Client: The target is a FAS1 domain-containing protein from Betaproteobacteria: MNTPDNDIVVNAANSPHFTTYSNALRAAGLESAYKGTGPFTVFAPTNDAFEKLPDGALNALLKDKAKLASVLNFHATRGAIYASEMRSHELPSLQGEALAITRSGTDLDTGFSVNGANGSKKEIEASNGIIHGIDTVMMPKG

The starting antibody Fv, numbered sequentially along each chain, is: VH: EVQLVESGGGLVQPGGSLRLSCAASGFTFSEYSMNWVRQAPGKGLEWVGFIRPSAKFPTTEYSTSVKGRFTISRDNSKNTLYLQMNSLRAEDTAVYYCARAAGWQVFDFWGQGTLVTVSS VL: DIQMTQSPSSLSASVGDRVTITCRASSSVNYLHWYQQKPGKAPKLLIYDASSLASGVPSRFSGSGSGTDYTLTISSLQPEDFATYYCQQGDKYTATFGQGTKLEIK

Consultant: None of these binders has been made or tested, so every structure and binding effect is a prediction.

Client: With H: and L: marking the heavy and light chains, and target residues unprefixed, should S to G at position H:54 go into the affinity-maturation round?

Consultant: Yes; it is predicted to boost binding greatly, giving the best design so far. Both residues only graze Y82 and E125. Elsewhere, H:Y32 gains hydrogen bonds to D107 and the L108 backbone, and L108 rests against H:E31 instead of H:D108 and L:Y48. Glycine's flexibility may let the antibody settle more comfortably.

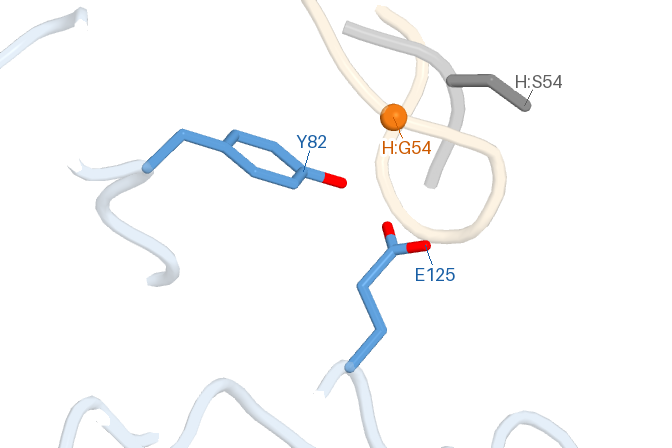
S to G at position H:54 near Y82 and E125, with the old residue gray, the new one orange and the target blue. In every panel, a dashed line is a polar contact in that particular model; only those that persist from model to model count as bonds in the text.

Client: Does R to L at position H:52 favour binding or disfavour it?

Consultant: The prediction strongly disfavours it, so arginine stays. This CDR-H2 residue forms a salt bridge with E85, hydrogen-bonds to the A80 backbone and lies against Y82. Leucine's side chain can supply neither polar interaction, a plausible cause, though the variant has no reliable modelled placement.

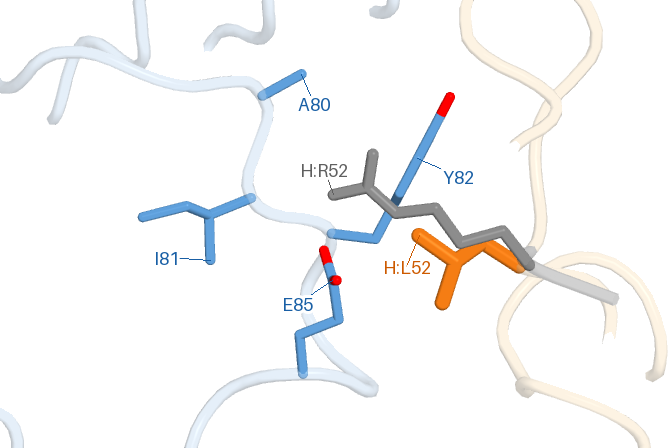
R to L at position H:52, with A80, Y82 and E85.

Client: Is the variant with Y to S at position L:31 going to bind the target worse?

Consultant: No, better, by prediction, and it becomes the best design so far. In CDR-L1, tyrosine leans on R87, whereas serine hardly reaches it. The backbone of L:N30 gains a hydrogen bond to R87, perhaps because removing the ring makes room, although H:W104 loses its bond to the E85 backbone.

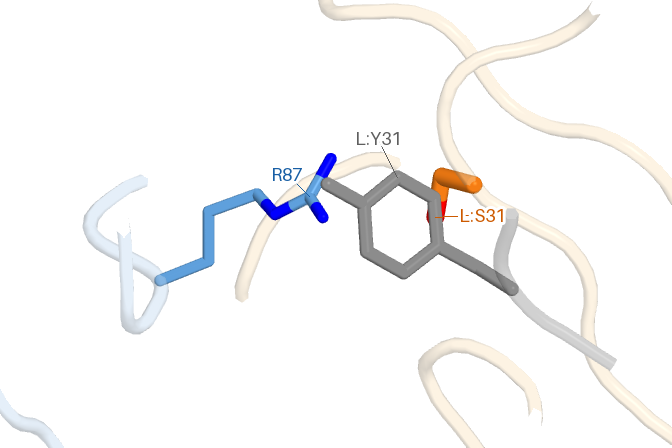
Y to S at position L:31, beside R87.

Client: Do G to M at position H:54 and W to Y at position H:104 confer improved recognition of the target?

Consultant: No, predicted recognition worsens sharply, and the pair is dropped. Tyrosine in CDR-H3 lies against R87 as tryptophan does. Methionine presses on Y82 and E125, while H:A55 loses its backbone hydrogen bond to E125. That suggests crowding at H:54, though this step isolates neither substitution.

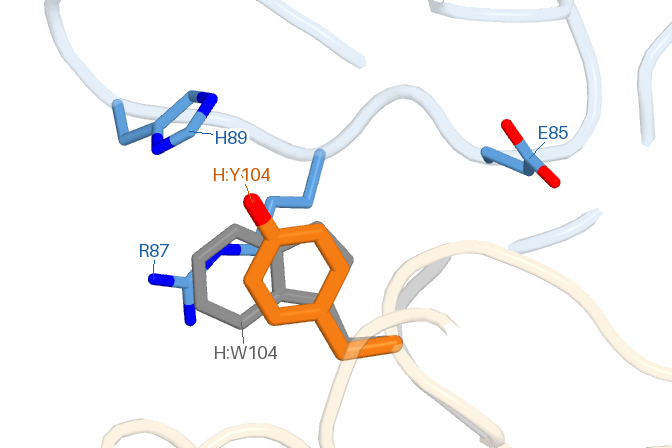
W to Y at position H:104, with E85, R87 and H89.

Client: Estimate whether P to Y at position H:53, with Y to N at position L:48, improves, impairs or maintains binding.

Consultant: It likely impairs predicted binding, so neither is kept. H:Y53 retains contact with Y82 and adds a hydrogen bond to the A83 backbone. At framework position L:48, however, the shorter asparagine loses tyrosine's packing against G105 and T106 and its bond to the G105 backbone. That loss may outweigh the gain.

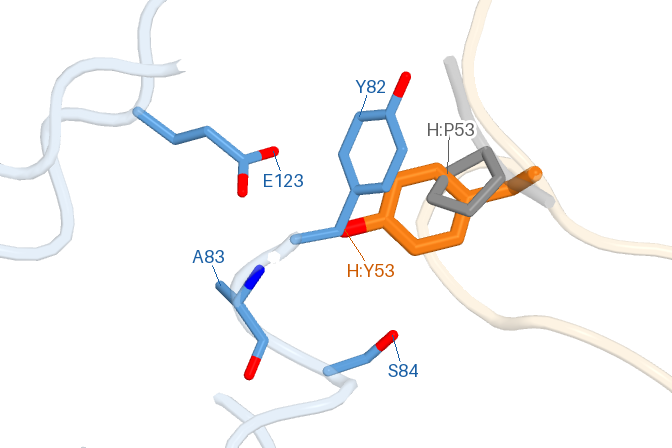
P to Y at position H:53, with Y82, A83 and S84.

Client: Should G to D at position H:54, F to Y at position H:57, D to N at position H:108 and Y to I at position L:48 enter affinity maturation?

Consultant: No; together they are predicted to undermine binding severely. Beforehand, H:F57 nestles against P39, A80, N128 and G129, while H:D108 and L:Y48 hold T106. No dependable bound arrangement emerges for the variant, so its contacts cannot reveal the cause.

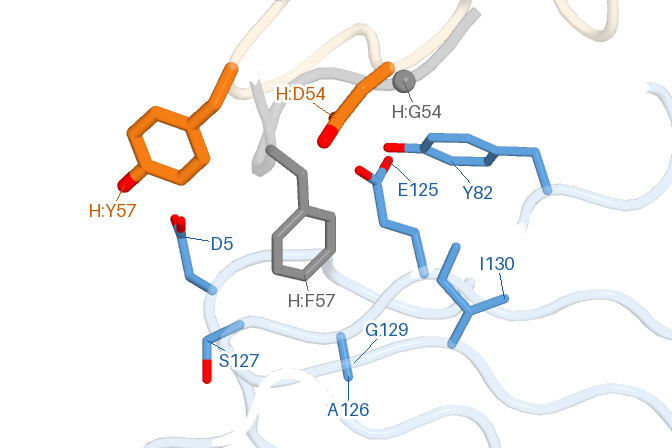
F to Y at position H:57 and G to D at position H:54, overlaid on the earlier pose near Y82, E125 and G129.

Client: Does A to Q at position L:54 favour binding or disfavour it?

Consultant: Neither, it seems from the prediction, so the best design so far stands. Alanine in CDR-L2 has no lasting contact, and the longer glutamine only brushes T106. New contacts elsewhere, H:K56 with S127 and H:F57 with Y82, bring no evident benefit.

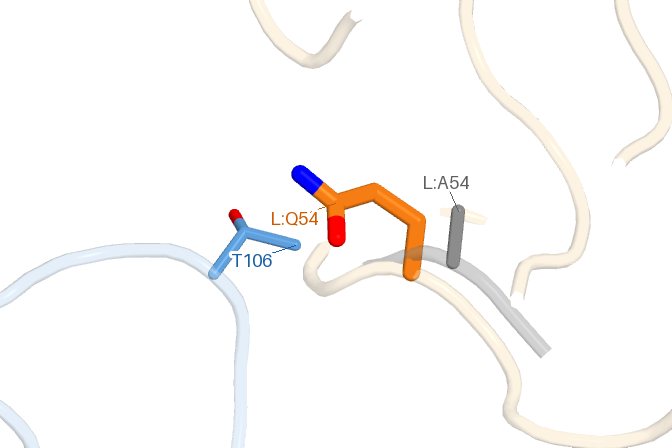
A to Q at position L:54, beside T106.

Client: Will G to F at position H:54, with A to Y at position H:102, make the antibody bind worse?

Consultant: Yes, far worse, as modelled, and both are set aside. H:Y102 keeps alanine's contact with T106 and adds a hydrogen bond to the G105 backbone, while H:F54 presses against Y82 and E125. Yet hydrogen bonds vanish between H:A55 and E125, H:Y32 and D107, and H:D108 and T106. The added bulk may displace neighbouring residues.

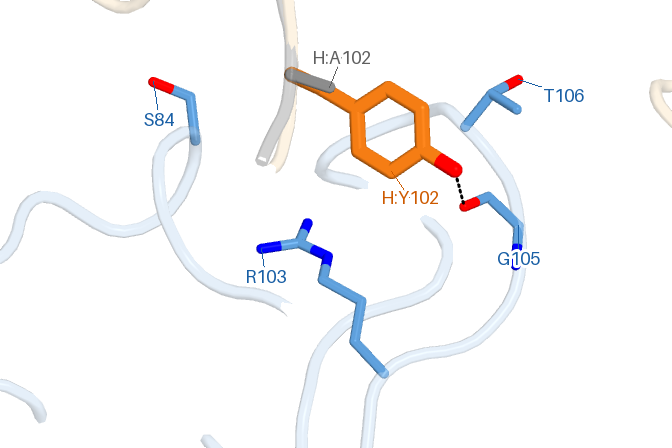
A to Y at position H:102, with S84, R103, G105 and T106.

Client: Do E to L at position H:31, G to F at position H:54 and D to N at position H:108 improve recognition?

Consultant: No, computed recognition worsens greatly, so none carries forward. In CDR-H1, H:31 loses its backbone hydrogen bond to S84 and most of its contact with L108. H:N108 still bonds to T106, but L:Y48 loses its bond to G105. Phenylalanine again meets Y82 and E125, making bulk at H:54 a recurring suspect.

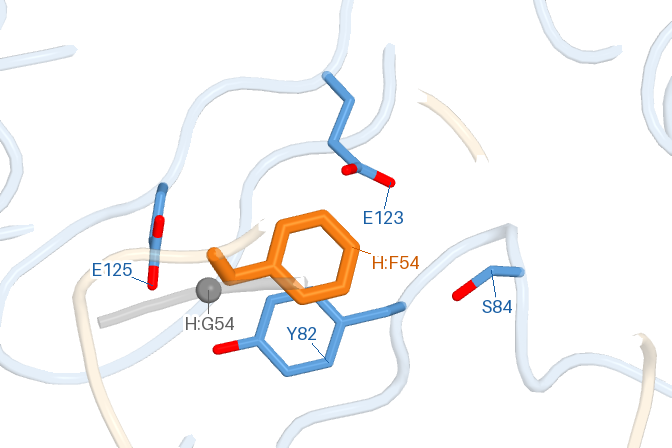
G to F at position H:54, with Y82, S84, E123 and E125.

Client: Estimate the effect on binding of K to N at position H:56, F to Y at position H:57 and Y to P at position L:48.

Consultant: They likely impair it, according to the prediction, and are dropped. Asparagine hydrogen-bonds to E125 but cannot replace lysine's salt bridge with D5. H:Y57 loses phenylalanine's packing, perhaps because its hydroxyl fits poorly, and proline gives up G105 and T106. A new salt bridge between L:D49 and R87 apparently cannot compensate.

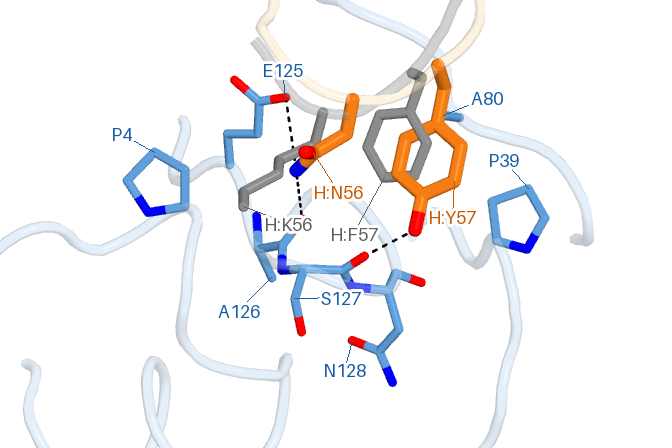
K to N at position H:56 and F to Y at position H:57, with P4, P39, A80 and E125.

Client: Should affinity maturation include K to V at position H:56, F to V at position H:57, G to P at position H:103 and W to S at position H:104?

Consultant: No; this set is expected to undermine binding badly. H:V56 meets A80 and Y82 but forfeits the D5 salt bridge, H:V57 loses hold of the target, and H:S104 scarcely reaches R87. Proline touches S84 through R87 but loses glycine's backbone hydrogen bond with S84, possibly because it has no amide hydrogen.

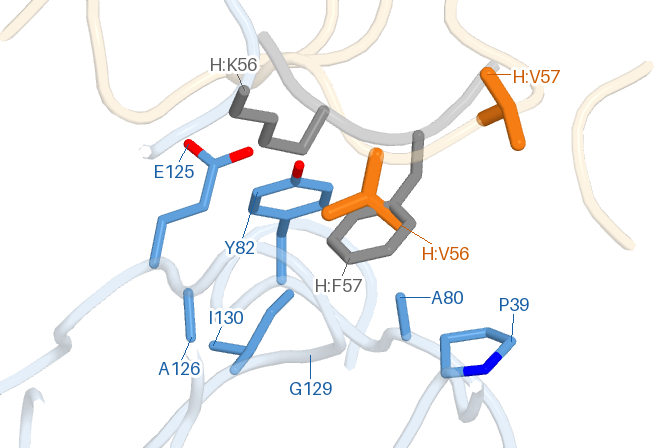
K to V at position H:56 and F to V at position H:57, with P39, A80, Y82 and E125.

Client: Do Y to S at position H:32, A to S at position H:102, G to S at position H:103 and D to A at position L:49 favour binding or disfavour it?

Consultant: They heavily disfavour it in the model, and none is retained. The antibody shifts on the target. H:32 loses S84, D107 and L108, H:102 leaves T106, H:103 loses its backbone bond with S84, and L:49 loses a faint contact with R87. With so much moving, no single substitution can be blamed.

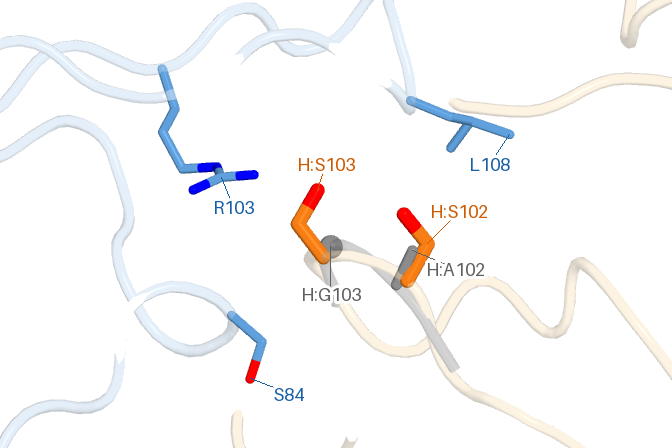
G to S at position H:103 and A to S at position H:102 near S84, R103 and L108, with the old binder overlaid on the new pose.

Client: Is the variant with A to V at position H:55, W to Y at position H:104 and N to S at position L:30 going to bind worse?

Consultant: No, it is predicted to bind better and becomes the best design so far. Valine adds nonpolar contact with P4 and keeps the backbone bond to E125. H:Y104 and L:S30 preserve their predecessors' contacts with R87, and L:K92 gains a hydrogen bond to the A80 backbone. The credit belongs to the set, but tyrosine's presence here points to methionine as the problem in the fourth step.

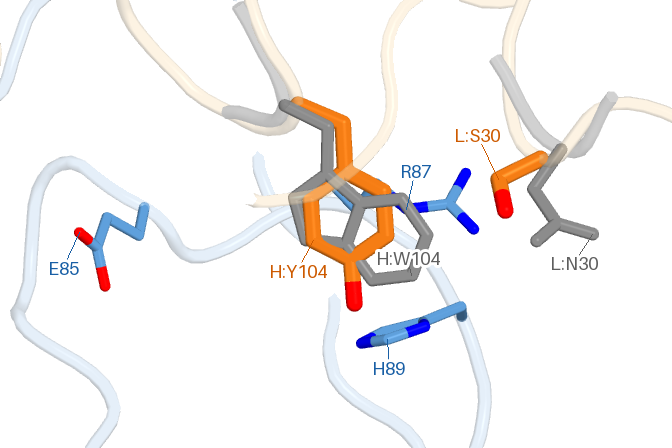
W to Y at position H:104 and N to S at position L:30, with E85, R87 and H89.

Client: Do E to K at position H:31 and S to G at position H:33 confer improved recognition?

Consultant: Yes, predicted recognition improves, and both carry forward. Lysine keeps the backbone bond to S84 and the packing against L108, while glycine, like serine, only skims S84. H:R52 regains packing with E85, and H:Y32 loses its bond to D107. These contacts don't clearly explain the gain, though removing a negative charge near E123 may help.

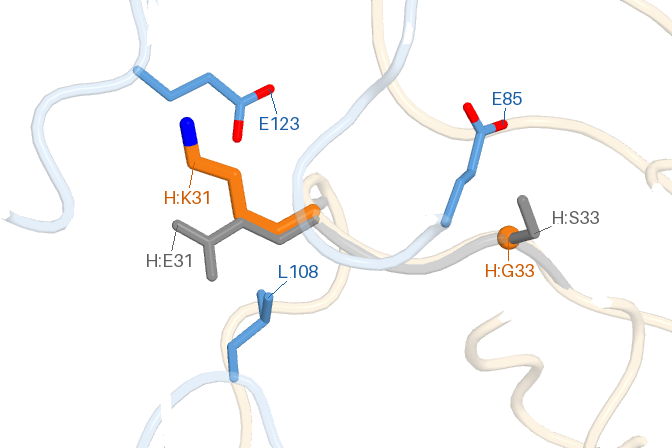
E to K at position H:31 and S to G at position H:33, with E85, L108 and E123.

Client: Estimate whether P to T at position H:58, A to F at position H:102 and G to D at position L:90 improve, impair or maintain binding.

Consultant: They likely maintain predicted binding, leaving the best design so far unchanged. Phenylalanine reaches R103 as well as T106. H:T58 and L:D90 make marginal new contacts with Y82 and R87, respectively. Losing the salt bridge from H:R100 to D107 and the bond from L:S30 to R87 may cancel these gains.

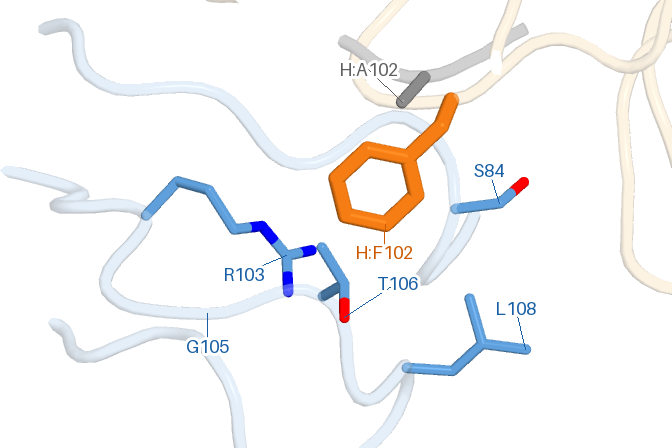
A to F at position H:102, with R103, T106 and L108.

Client: Should Y to E at position H:32, R to K at position H:52, A to V at position H:102 and Y to F at position L:48 go into affinity maturation?

Consultant: No; modelled binding falls steeply. Lysine and valine preserve the existing contacts, but glutamate loses tyrosine's packing against S84 and its bond to the L108 backbone. L:F48, lacking a hydroxyl, keeps its packing but loses the bond to G105. H:R100 also loses its D107 salt bridge. These polar losses may add up.

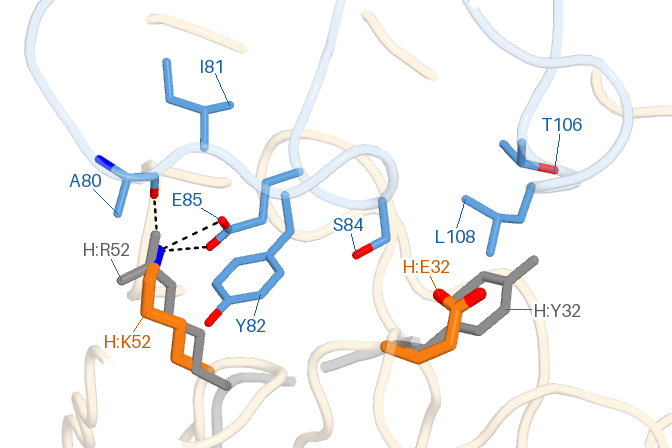
R to K at position H:52 and Y to E at position H:32, with A80, S84, E85 and L108.

Client: Do P to T at position H:58, A to F at position H:102, D to S at position H:108 and A to Q at position L:54 favour binding or disfavour it?

Consultant: They are predicted to favour it, and all are kept. Where alanine meets only T106, H:F102 spreads across S84, R103 and G105 through L108. H:S108 bonds to the T106 backbone instead of its side chain, L:Q54 now hydrogen-bonds to T106, and H:T58 brushes Y82. Only H:S108 is absent from the earlier neutral steps. The smaller serine may let the ring settle, but no variant isolates it.

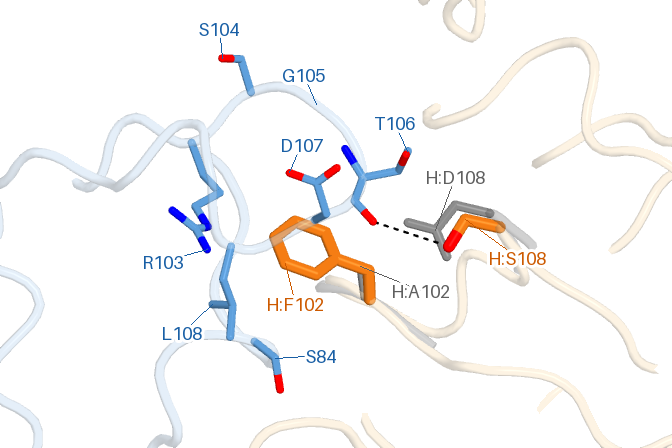
A to F at position H:102 and D to S at position H:108, with S84 and R103 through L108.

Client: Which design is best overall?

Consultant: The one from that step, with far better predicted binding than the start: VH: EVQLVESGGGLVQPGGSLRLSCAASGFTFSKYGMNWVRQAPGKGLEWVGFIRPGVKFTTTEYSTSVKGRFTISRDNSKNTLYLQMNSLRAEDTAVYYCARAFGYQVFSFWGQGTLVTVSS VL: DIQMTQSPSSLSASVGDRVTITCRASSSVSSLHWYQQKPGKAPKLLIYDASSLQSGVPSRFSGSGSGTDYTLTISSLQPEDFATYYCQQGDKYTATFGQGTKLEIK

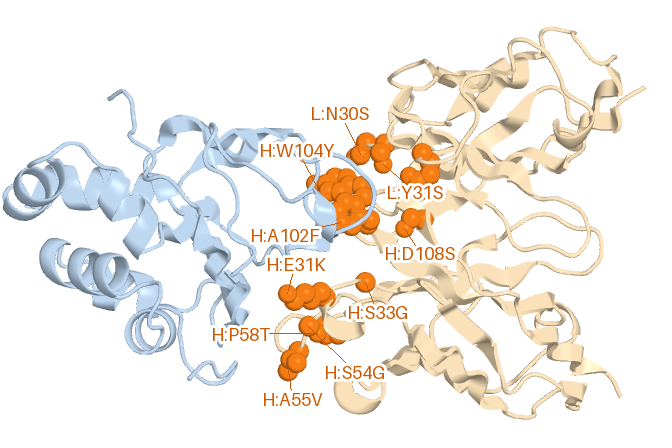
The final complex, with the target pale blue, the binder pale orange and side chains that differ from the start as orange spheres.

Client: What does this target want from a binder?

Consultant: Single substitutions give the clearest evidence. The predictions favour arginine over leucine at H:52, facing E85, glycine at H:54, beside Y82 and E125, and a small serine at L:31, near R87.

Less certainly, the combined steps favour a positive H:K56 for D5, nonpolar H:F57 against P39 and A80, and an aromatic H:104 against R87. They support H:G103 for its backbone bond with S84, and tyrosines at H:32 and L:48, which both pack and hydrogen-bond to the target's backbone. H:V55, H:K31 and H:G33 belong to favoured sets, as does H:F102 when polar H:S108 and L:Q54 join it around T106.

The predictions argue against bulk at H:54, removing the positive charges at H:52 and H:56, and stripping the rings from H:32, H:57 or L:48. Extra contact alone is no guarantee of better predicted binding, especially when it costs an existing hydrogen bond.